Mutations at the interface of a nanobody and a YgjP-like metallopeptidase domain

The nanobody covered a surface formed by a helix, neighbouring strands and their connecting loops on a bacterial YgjP-like metallopeptidase domain. All structures and binding outcomes described here were predicted by computation, and none came from an assay.

Target sequence: MTPKKMNIKKDYNYNEFKAEVNRWVEKIKVRPRQLRIQAMKKKWASCSSQGRICFSTDLLKEPRDFQEYVIVHELLHLQIPNHGRLFKSLMSAYLPDWGNILKQRNTNLEREI

Starting nanobody sequence: EVQLVESGGGLVQPGGSLRLSCAASGFTISDYLMAWFRQAPGKEREFVAESYGGYGPEYGASVVGRFTMSRDDSKNTVYLQMNSLRAEDTAVYYCAAARILWEPGEFDYWGQGTLVTVSS

Residues are numbered sequentially along each chain, without an antibody numbering scheme. At the start, the binder's CDR1 and CDR2 faced a basic patch comprising target Arg31, Arg33 and Arg52. CDR3 lay across the target helix from Lys18 to Glu26 and the strand from Gln34 to Ile37. Each design was made from the best one so far, called the baseline, and compared with it. All mutations were in the binder.

Design 1. With Ser30→Ile in CDR1, predicted affinity for the target was maintained. Both residues hydrogen-bonded to target Arg31 through their backbone, which probably explains why exchanging a small polar side chain for a hydrophobic one mattered little. The starting design remained the baseline.

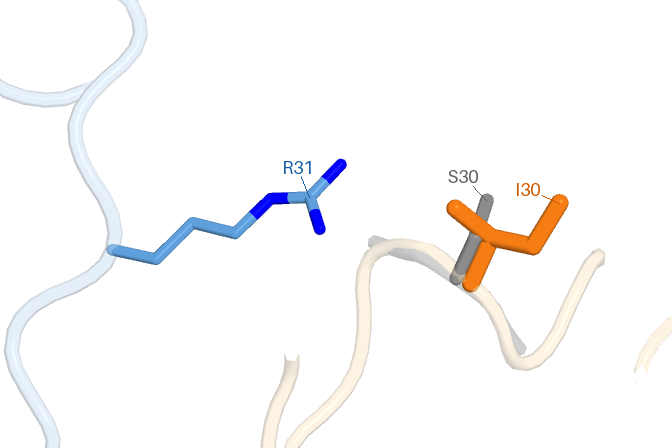
Ser30→Ile near target Arg31, with the old side chain gray, the new one orange and target residues blue. Here and below, any dashes link polar atoms that lie close in one sampled model; the text counts only contacts that most of the models share.

Design 2. The variant carrying Tyr52→Phe in CDR2 and Leu101→Phe in CDR3 was predicted to bind the target better. Phe52 packed against target Arg31, Pro32 and Arg33, as tyrosine had. Phe101 kept leucine's contact with target Gln34 and its backbone hydrogen bond to target Leu35. Nearby, binder Trp102 reached target Phe55, while binder Glu103 gained packing on target Gln34 and a backbone bond to Leu35. The binder lost Asp31's salt bridge and Tyr55's hydrogen bond to target Arg31, along with Ile100's contact with target Leu35. Closer pairing of CDR3 with the strand may have outweighed these losses, although neither mutation could be credited individually. Both were carried forward.

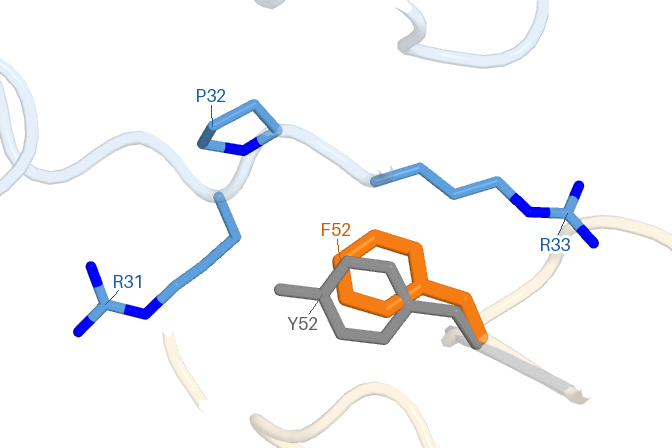
Tyr52→Phe beside target Arg31, Pro32 and Arg33, with the old binder laid onto the new pose.

Design 3. The modelled grip of the variant with Tyr32→Ile in CDR1 and Tyr55→Phe in CDR2 was looser than before. Neither residue at position 32 contacted the target steadily. Tyr55 had packed against target Arg33 and Gln50, whereas phenylalanine retained only Gln50. Binder Gly56 and Glu58 also lost interactions with target Arg33, although binder Asp31 gained packing on target Arg31. A weakened hold on Arg33 was a plausible cause, but the mutations were not separated. Neither was kept.

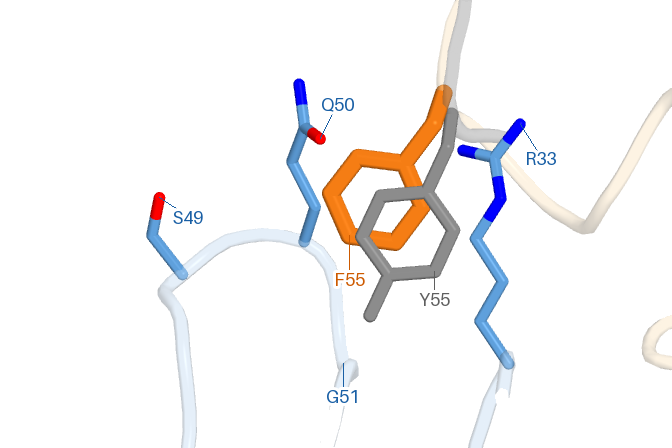
Tyr55→Phe with target Arg33, Ser49, Gln50 and Gly51.

Design 4. With Tyr55→Arg and Phe101→Thr, the binder was predicted to bind much less tightly, and no reliable bound arrangement emerged. The mutations removed aromatic rings that had rested on target Arg33 and Gln50 and on target Gln34, respectively. Arginine would also bring positive charge to a basic patch, so either change could have contributed. The baseline stood.

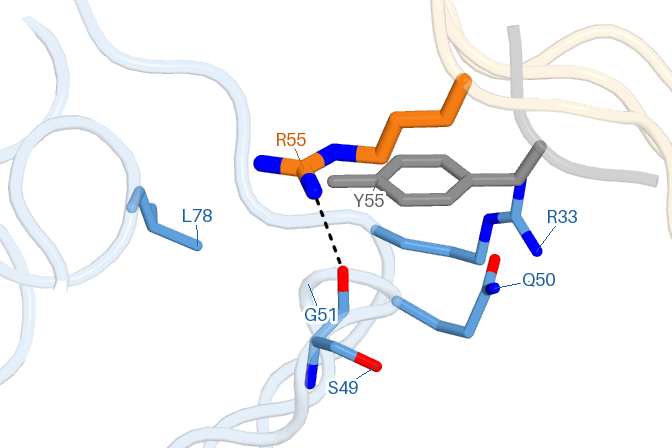
Tyr55→Arg near target Arg33, Ser49, Gln50 and Gly51.

Design 5. The computed effect of Gly105→Leu and Glu106→Asn on binding was strongly negative. Neither CDR3 position touched the target consistently before or after mutation, so direct contacts did not explain the result. Glycine permits backbone angles that leucine disfavors, and the loop may have changed shape. Both mutations were discarded.

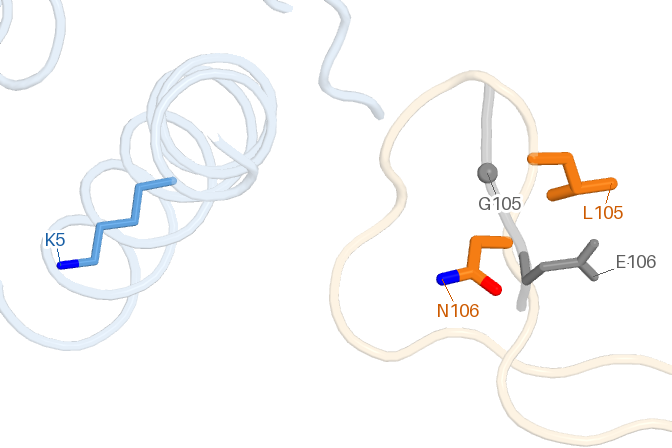
Gly105→Leu and Glu106→Asn, shown with target Lys5.

Design 6. Predicted binding by the variant with Asp31→Asn in CDR1 and Phe101→Ile trailed the baseline by a wide margin, and its placement was uncertain. Asp31 had only grazed target Arg31, whereas Phe101 had packed on target Gln34 and paired with the Leu35 backbone. Isoleucine, like the threonine in design 4, branches close to the backbone and might fit poorly here, but both came with another mutation. The pair was dropped.

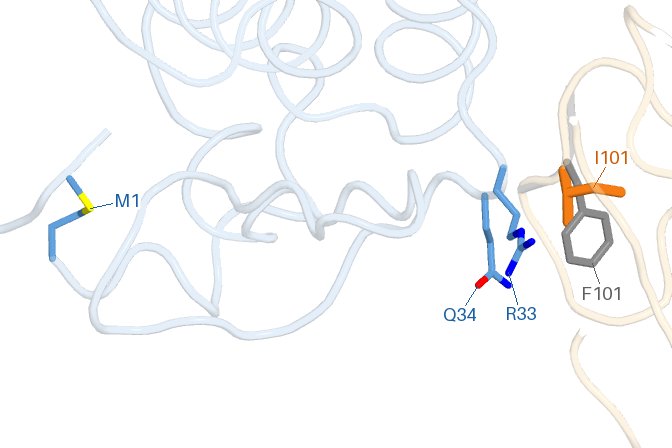
Phe101→Ile near target Met1, Arg33 and Gln34.

Design 7. For Gly105→Leu alone, computed affinity worsened. Position 105 still made no lasting target contact, but the binder shifted. Its Glu50 lost salt bridges to target Arg33 and Arg52, and its Phe52 left target Arg31. New salt bridges from binder Asp31 to target Arg31 and binder Glu106 to target Lys18 evidently did not compensate. The larger loss in design 5 suggested that Glu106→Asn had added to the harm. Glycine was retained.

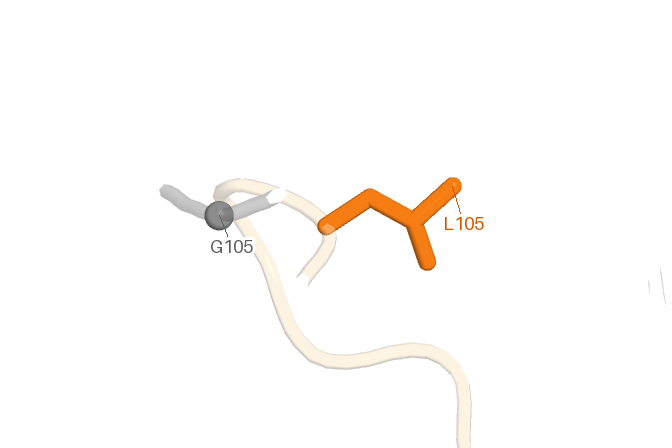
Gly105→Leu, with no target residue close enough to be drawn.

Design 8. The Leu33→Pro variant was expected to bind far worse, and could not be placed reliably on the target. This CDR1 leucine had only brushed target Arg33, so lost contact seemed an insufficient explanation. Proline restricts the backbone and lacks an amide hydrogen, and may have disturbed the support for the binding loops. Leucine stayed.

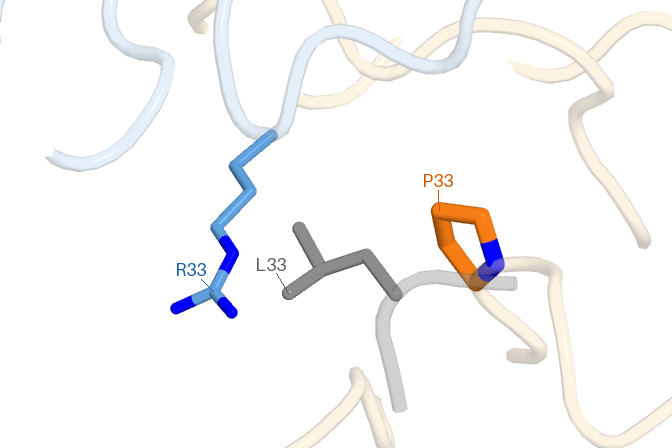
Binder Leu33→Pro beside target Arg33.

Design 9. The predicted grip of the variant with Leu33→Asp and Ile100→Asp was much looser than before, with no well-defined complex. Ile100 in CDR3 had packed against Asn22 and Val25 of the target helix. Aspartate would replace that hydrophobic contact with a negative charge near target Glu26. Losing leucine at position 33 might also have mattered, as in design 8. Neither mutation was adopted.

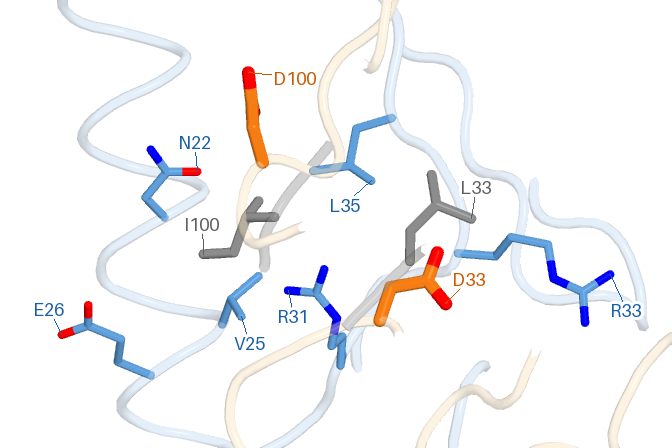
Ile100→Asp and Leu33→Asp, with target residues including Asn22, Val25, Glu26 and Arg33.

Design 10. With Arg99→Val and Pro104→Arg in CDR3, the binder appeared in the prediction to bind far less tightly, and its position was unresolved. Arg99 had formed a salt bridge with target Glu26, despite lying near the like-charged target Arg31. Pro104 had made only marginal contact with target Tyr14, but may have stiffened the loop. The contributions of charge and loop shape could not be separated, and the baseline was unchanged.

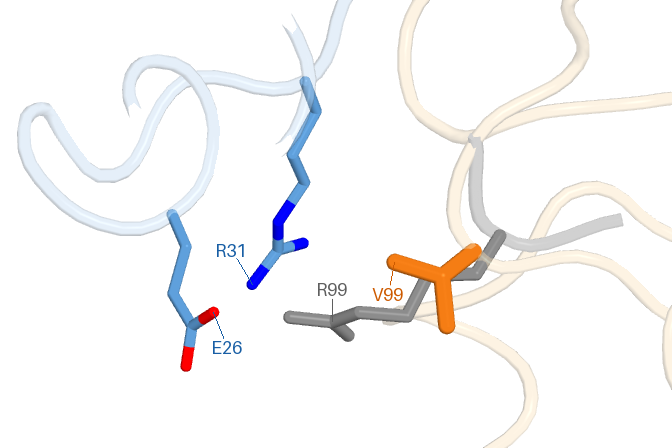
Arg99→Val near target Glu26 and Arg31.

Design 11. The modelled effect of Phe101→Leu and Glu103→Leu on binding was strongly negative, leaving no dependable bound structure. Both original residues had packed on target Gln34 and hydrogen-bonded to the Leu35 backbone, and Glu103 had also formed a salt bridge with target Arg36. Because the starting design had accommodated Leu101, suspicion fell on removal of the acidic side chain, although this was not tested alone. Both mutations were rejected.

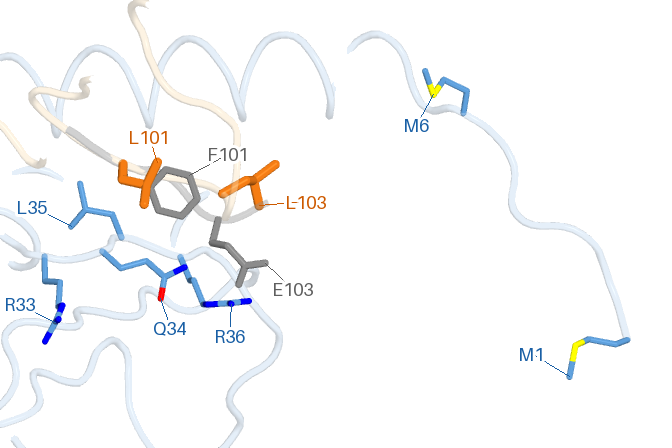
Phe101→Leu and Glu103→Leu, with target residues including Gln34, Leu35 and Arg36.

Design 12. Computed binding by the Tyr55→Val variant fell far below that of the baseline, and no trustworthy placement was found. Valine was probably too short to reproduce tyrosine's packing against target Arg33 and Gln50. As a single mutation, it showed that the prediction was sensitive to this side chain in its own right. Tyrosine was kept.

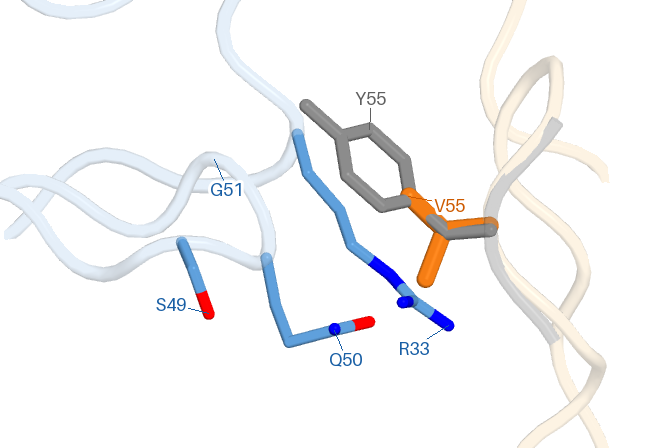
Tyr55→Val near target Arg33, Ser49, Gln50 and Gly51, with the variant laid onto the earlier design's pose.

Design 13. With Gly56→Ser in CDR2, predicted affinity improved. Serine preserved the backbone hydrogen bond to target Arg33 and added no target contact, so the contacts did not account for the gain. It may have steadied the loop by reducing backbone freedom. This design became the baseline.

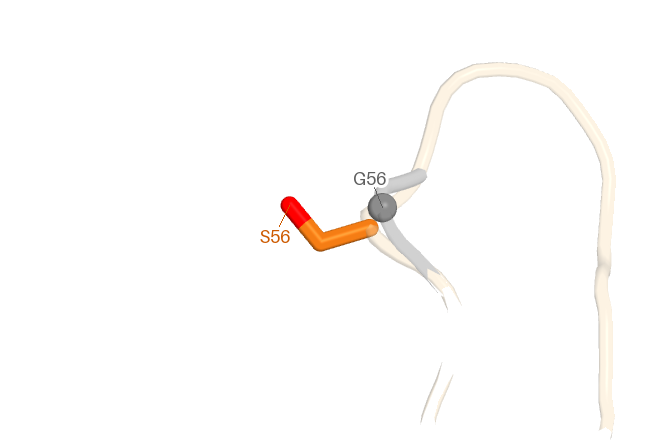
Gly56→Ser, with no target residue near enough to be shown.

Design 14. The Glu103→Asp variant was predicted to bind the target better. Aspartate kept the hydrogen bond to target Gln34, the packing on Gln34 and Arg36, and the backbone bond to Leu35. It also formed a salt bridge with target Arg36, which glutamate had made in an earlier model but lacked in the current baseline. The shorter side chain may have positioned the same charge more favorably. The mutation was carried forward.

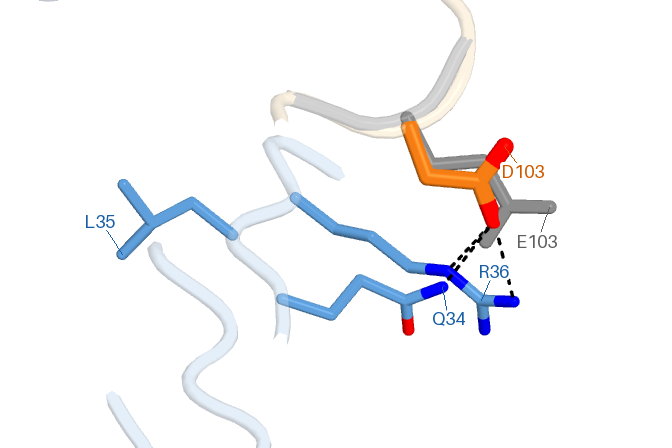
Glu103→Asp beside target Gln34, Leu35 and Arg36.

Design 15. The Glu58→Arg variant's modelled grip was looser than before. Glutamate in this CDR2 position had formed a salt bridge with target Arg52, whereas arginine placed a positive charge near both target Arg33 and Arg52. Replacing attraction with repulsion was the likely cause. Glu58 was retained.

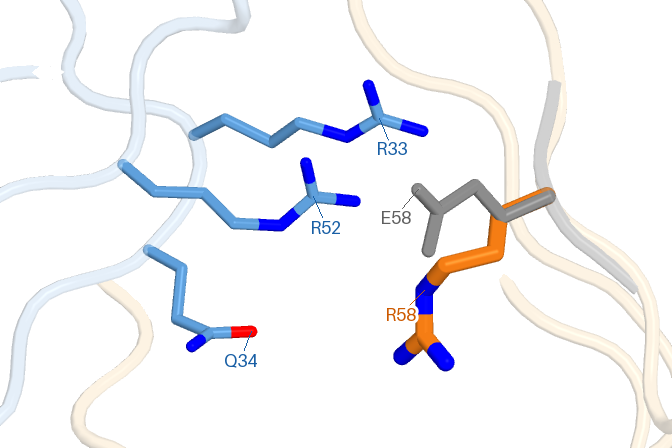
Glu58→Arg near target Arg33, Gln34 and Arg52.

Design 16. With Tyr55→Leu and Trp102→Tyr, the binder was expected to bind much less tightly, and its location on the target became uncertain. Trp102 had bridged helix and strands, packing on target Lys18, Val21, Leu35, Arg36, Ile37 and Phe55 and hydrogen-bonding to Asn22. Tyrosine's smaller ring might fill that site poorly. However, the design also gave up the Tyr55 ring that lay against target Arg33, Gln50 and Gly51, which could itself explain the loss. Neither mutation was kept.

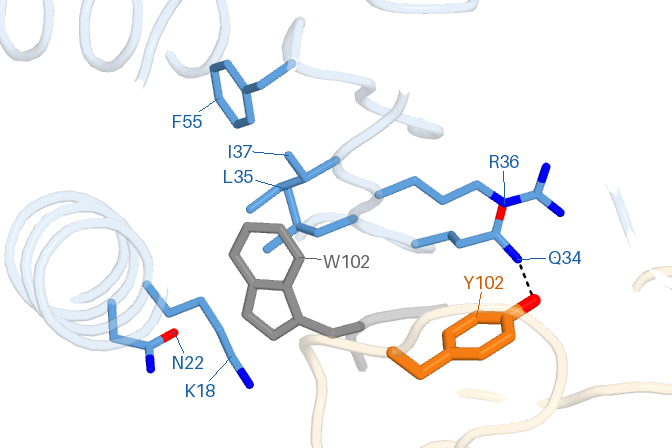
Trp102→Tyr among target residues including Lys18, Asn22, Leu35, Ile37 and Phe55.

Design 17. The predicted effect of Phe101→Lys on binding was strongly negative. Lysine kept the backbone bond to target Leu35 and packed on Gln34, but brought positive charge near target Arg52. Binder Asp103 lost its interactions with target Gln34 and Leu35, while binder Ser30 and Glu58 gained interactions with target Arg31 and Arg33, respectively. Repulsion or loss of the ring may have loosened the pairing of CDR3 with the strand. Phenylalanine stayed.

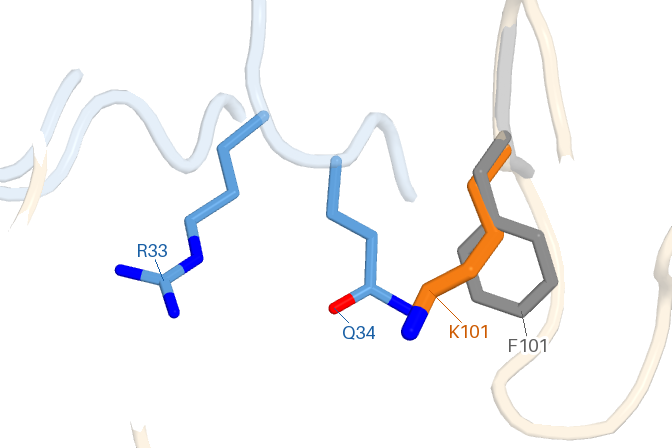
Phe101→Lys beside target Arg33 and Gln34.

Design 18. Modelled binding by the variant with Tyr55→Gln and Glu58→Gly trailed the baseline. Glutamine hydrogen-bonded to target Arg33 and the Gln50 backbone and still packed on Gln50, but lost tyrosine's packing on Arg33 and Gly51. Glycine removed the salt bridge to target Arg52 and only skimmed Arg33. Binder Asp103 also lost its hydrogen bond to target Gln34. The new polar contacts apparently did not offset these combined losses, and both mutations were dropped.

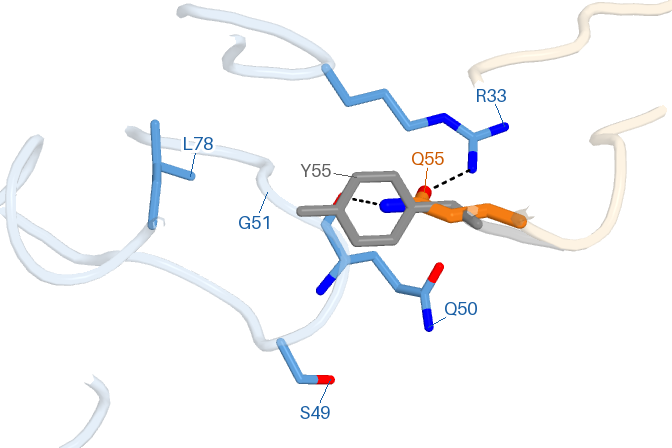
Tyr55→Gln near target Arg33, Ser49, Gln50 and Gly51.

Design 19. With Arg99→Lys, computed affinity was maintained. Lysine lost the salt bridge to target Glu26 and remained close to the like-charged target Arg31. That bridge therefore seemed to contribute little, making its loss an unlikely sole explanation for design 10. The baseline kept Arg99.

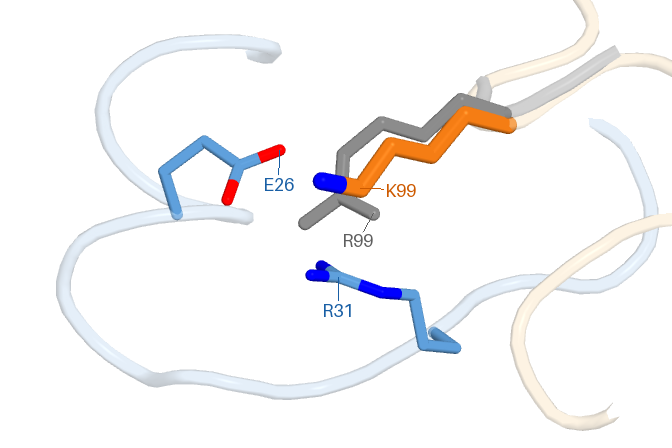
Arg99→Lys near target Glu26 and Arg31.

Design 14 was the best overall, combining Tyr52→Phe, Gly56→Ser, Leu101→Phe and Glu103→Asp. It was predicted to bind far better than the starting nanobody, and its interface was modelled with confidence.

Final nanobody sequence: EVQLVESGGGLVQPGGSLRLSCAASGFTISDYLMAWFRQAPGKEREFVAESFGGYSPEYGASVVGRFTMSRDDSKNTVYLQMNSLRAEDTAVYYCAAARIFWDPGEFDYWGQGTLVTVSS

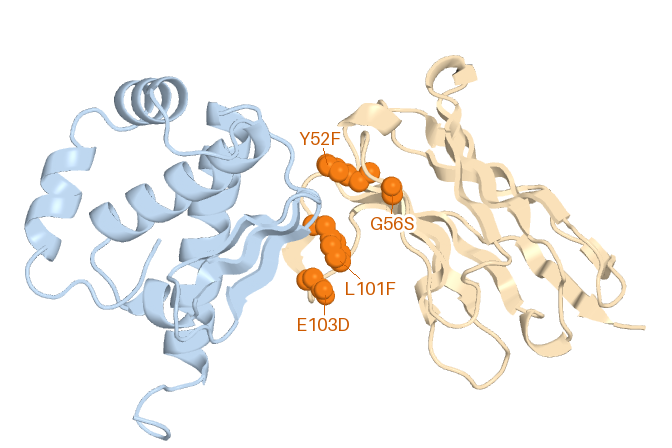
The final complex, with the target pale blue, the binder pale orange and side chains that differ from the start as orange spheres.

The predictions favored a CDR3 that paired with the target backbone at Leu35 through Phe101 and Asp103, with the short acidic side chain reaching target Arg36. The large ring of binder Trp102 lay between helix and strands, and hydrophobic Ile100 rested on the helix, although neither was mutated alone. At the target's basic patch, the favored CDR2 supplied acidic residues at positions 50 and 58, aromatic rings at 52 and 55, and serine at 56. Isoleucine at binder position 30 and lysine at 99 were tolerated without benefit. The predictions argued against positive charge at binder positions 58 and 101, a small aliphatic side chain in place of Tyr55, and replacement of Leu33 by proline or Gly105 by leucine, which appeared to matter despite little or no direct contact.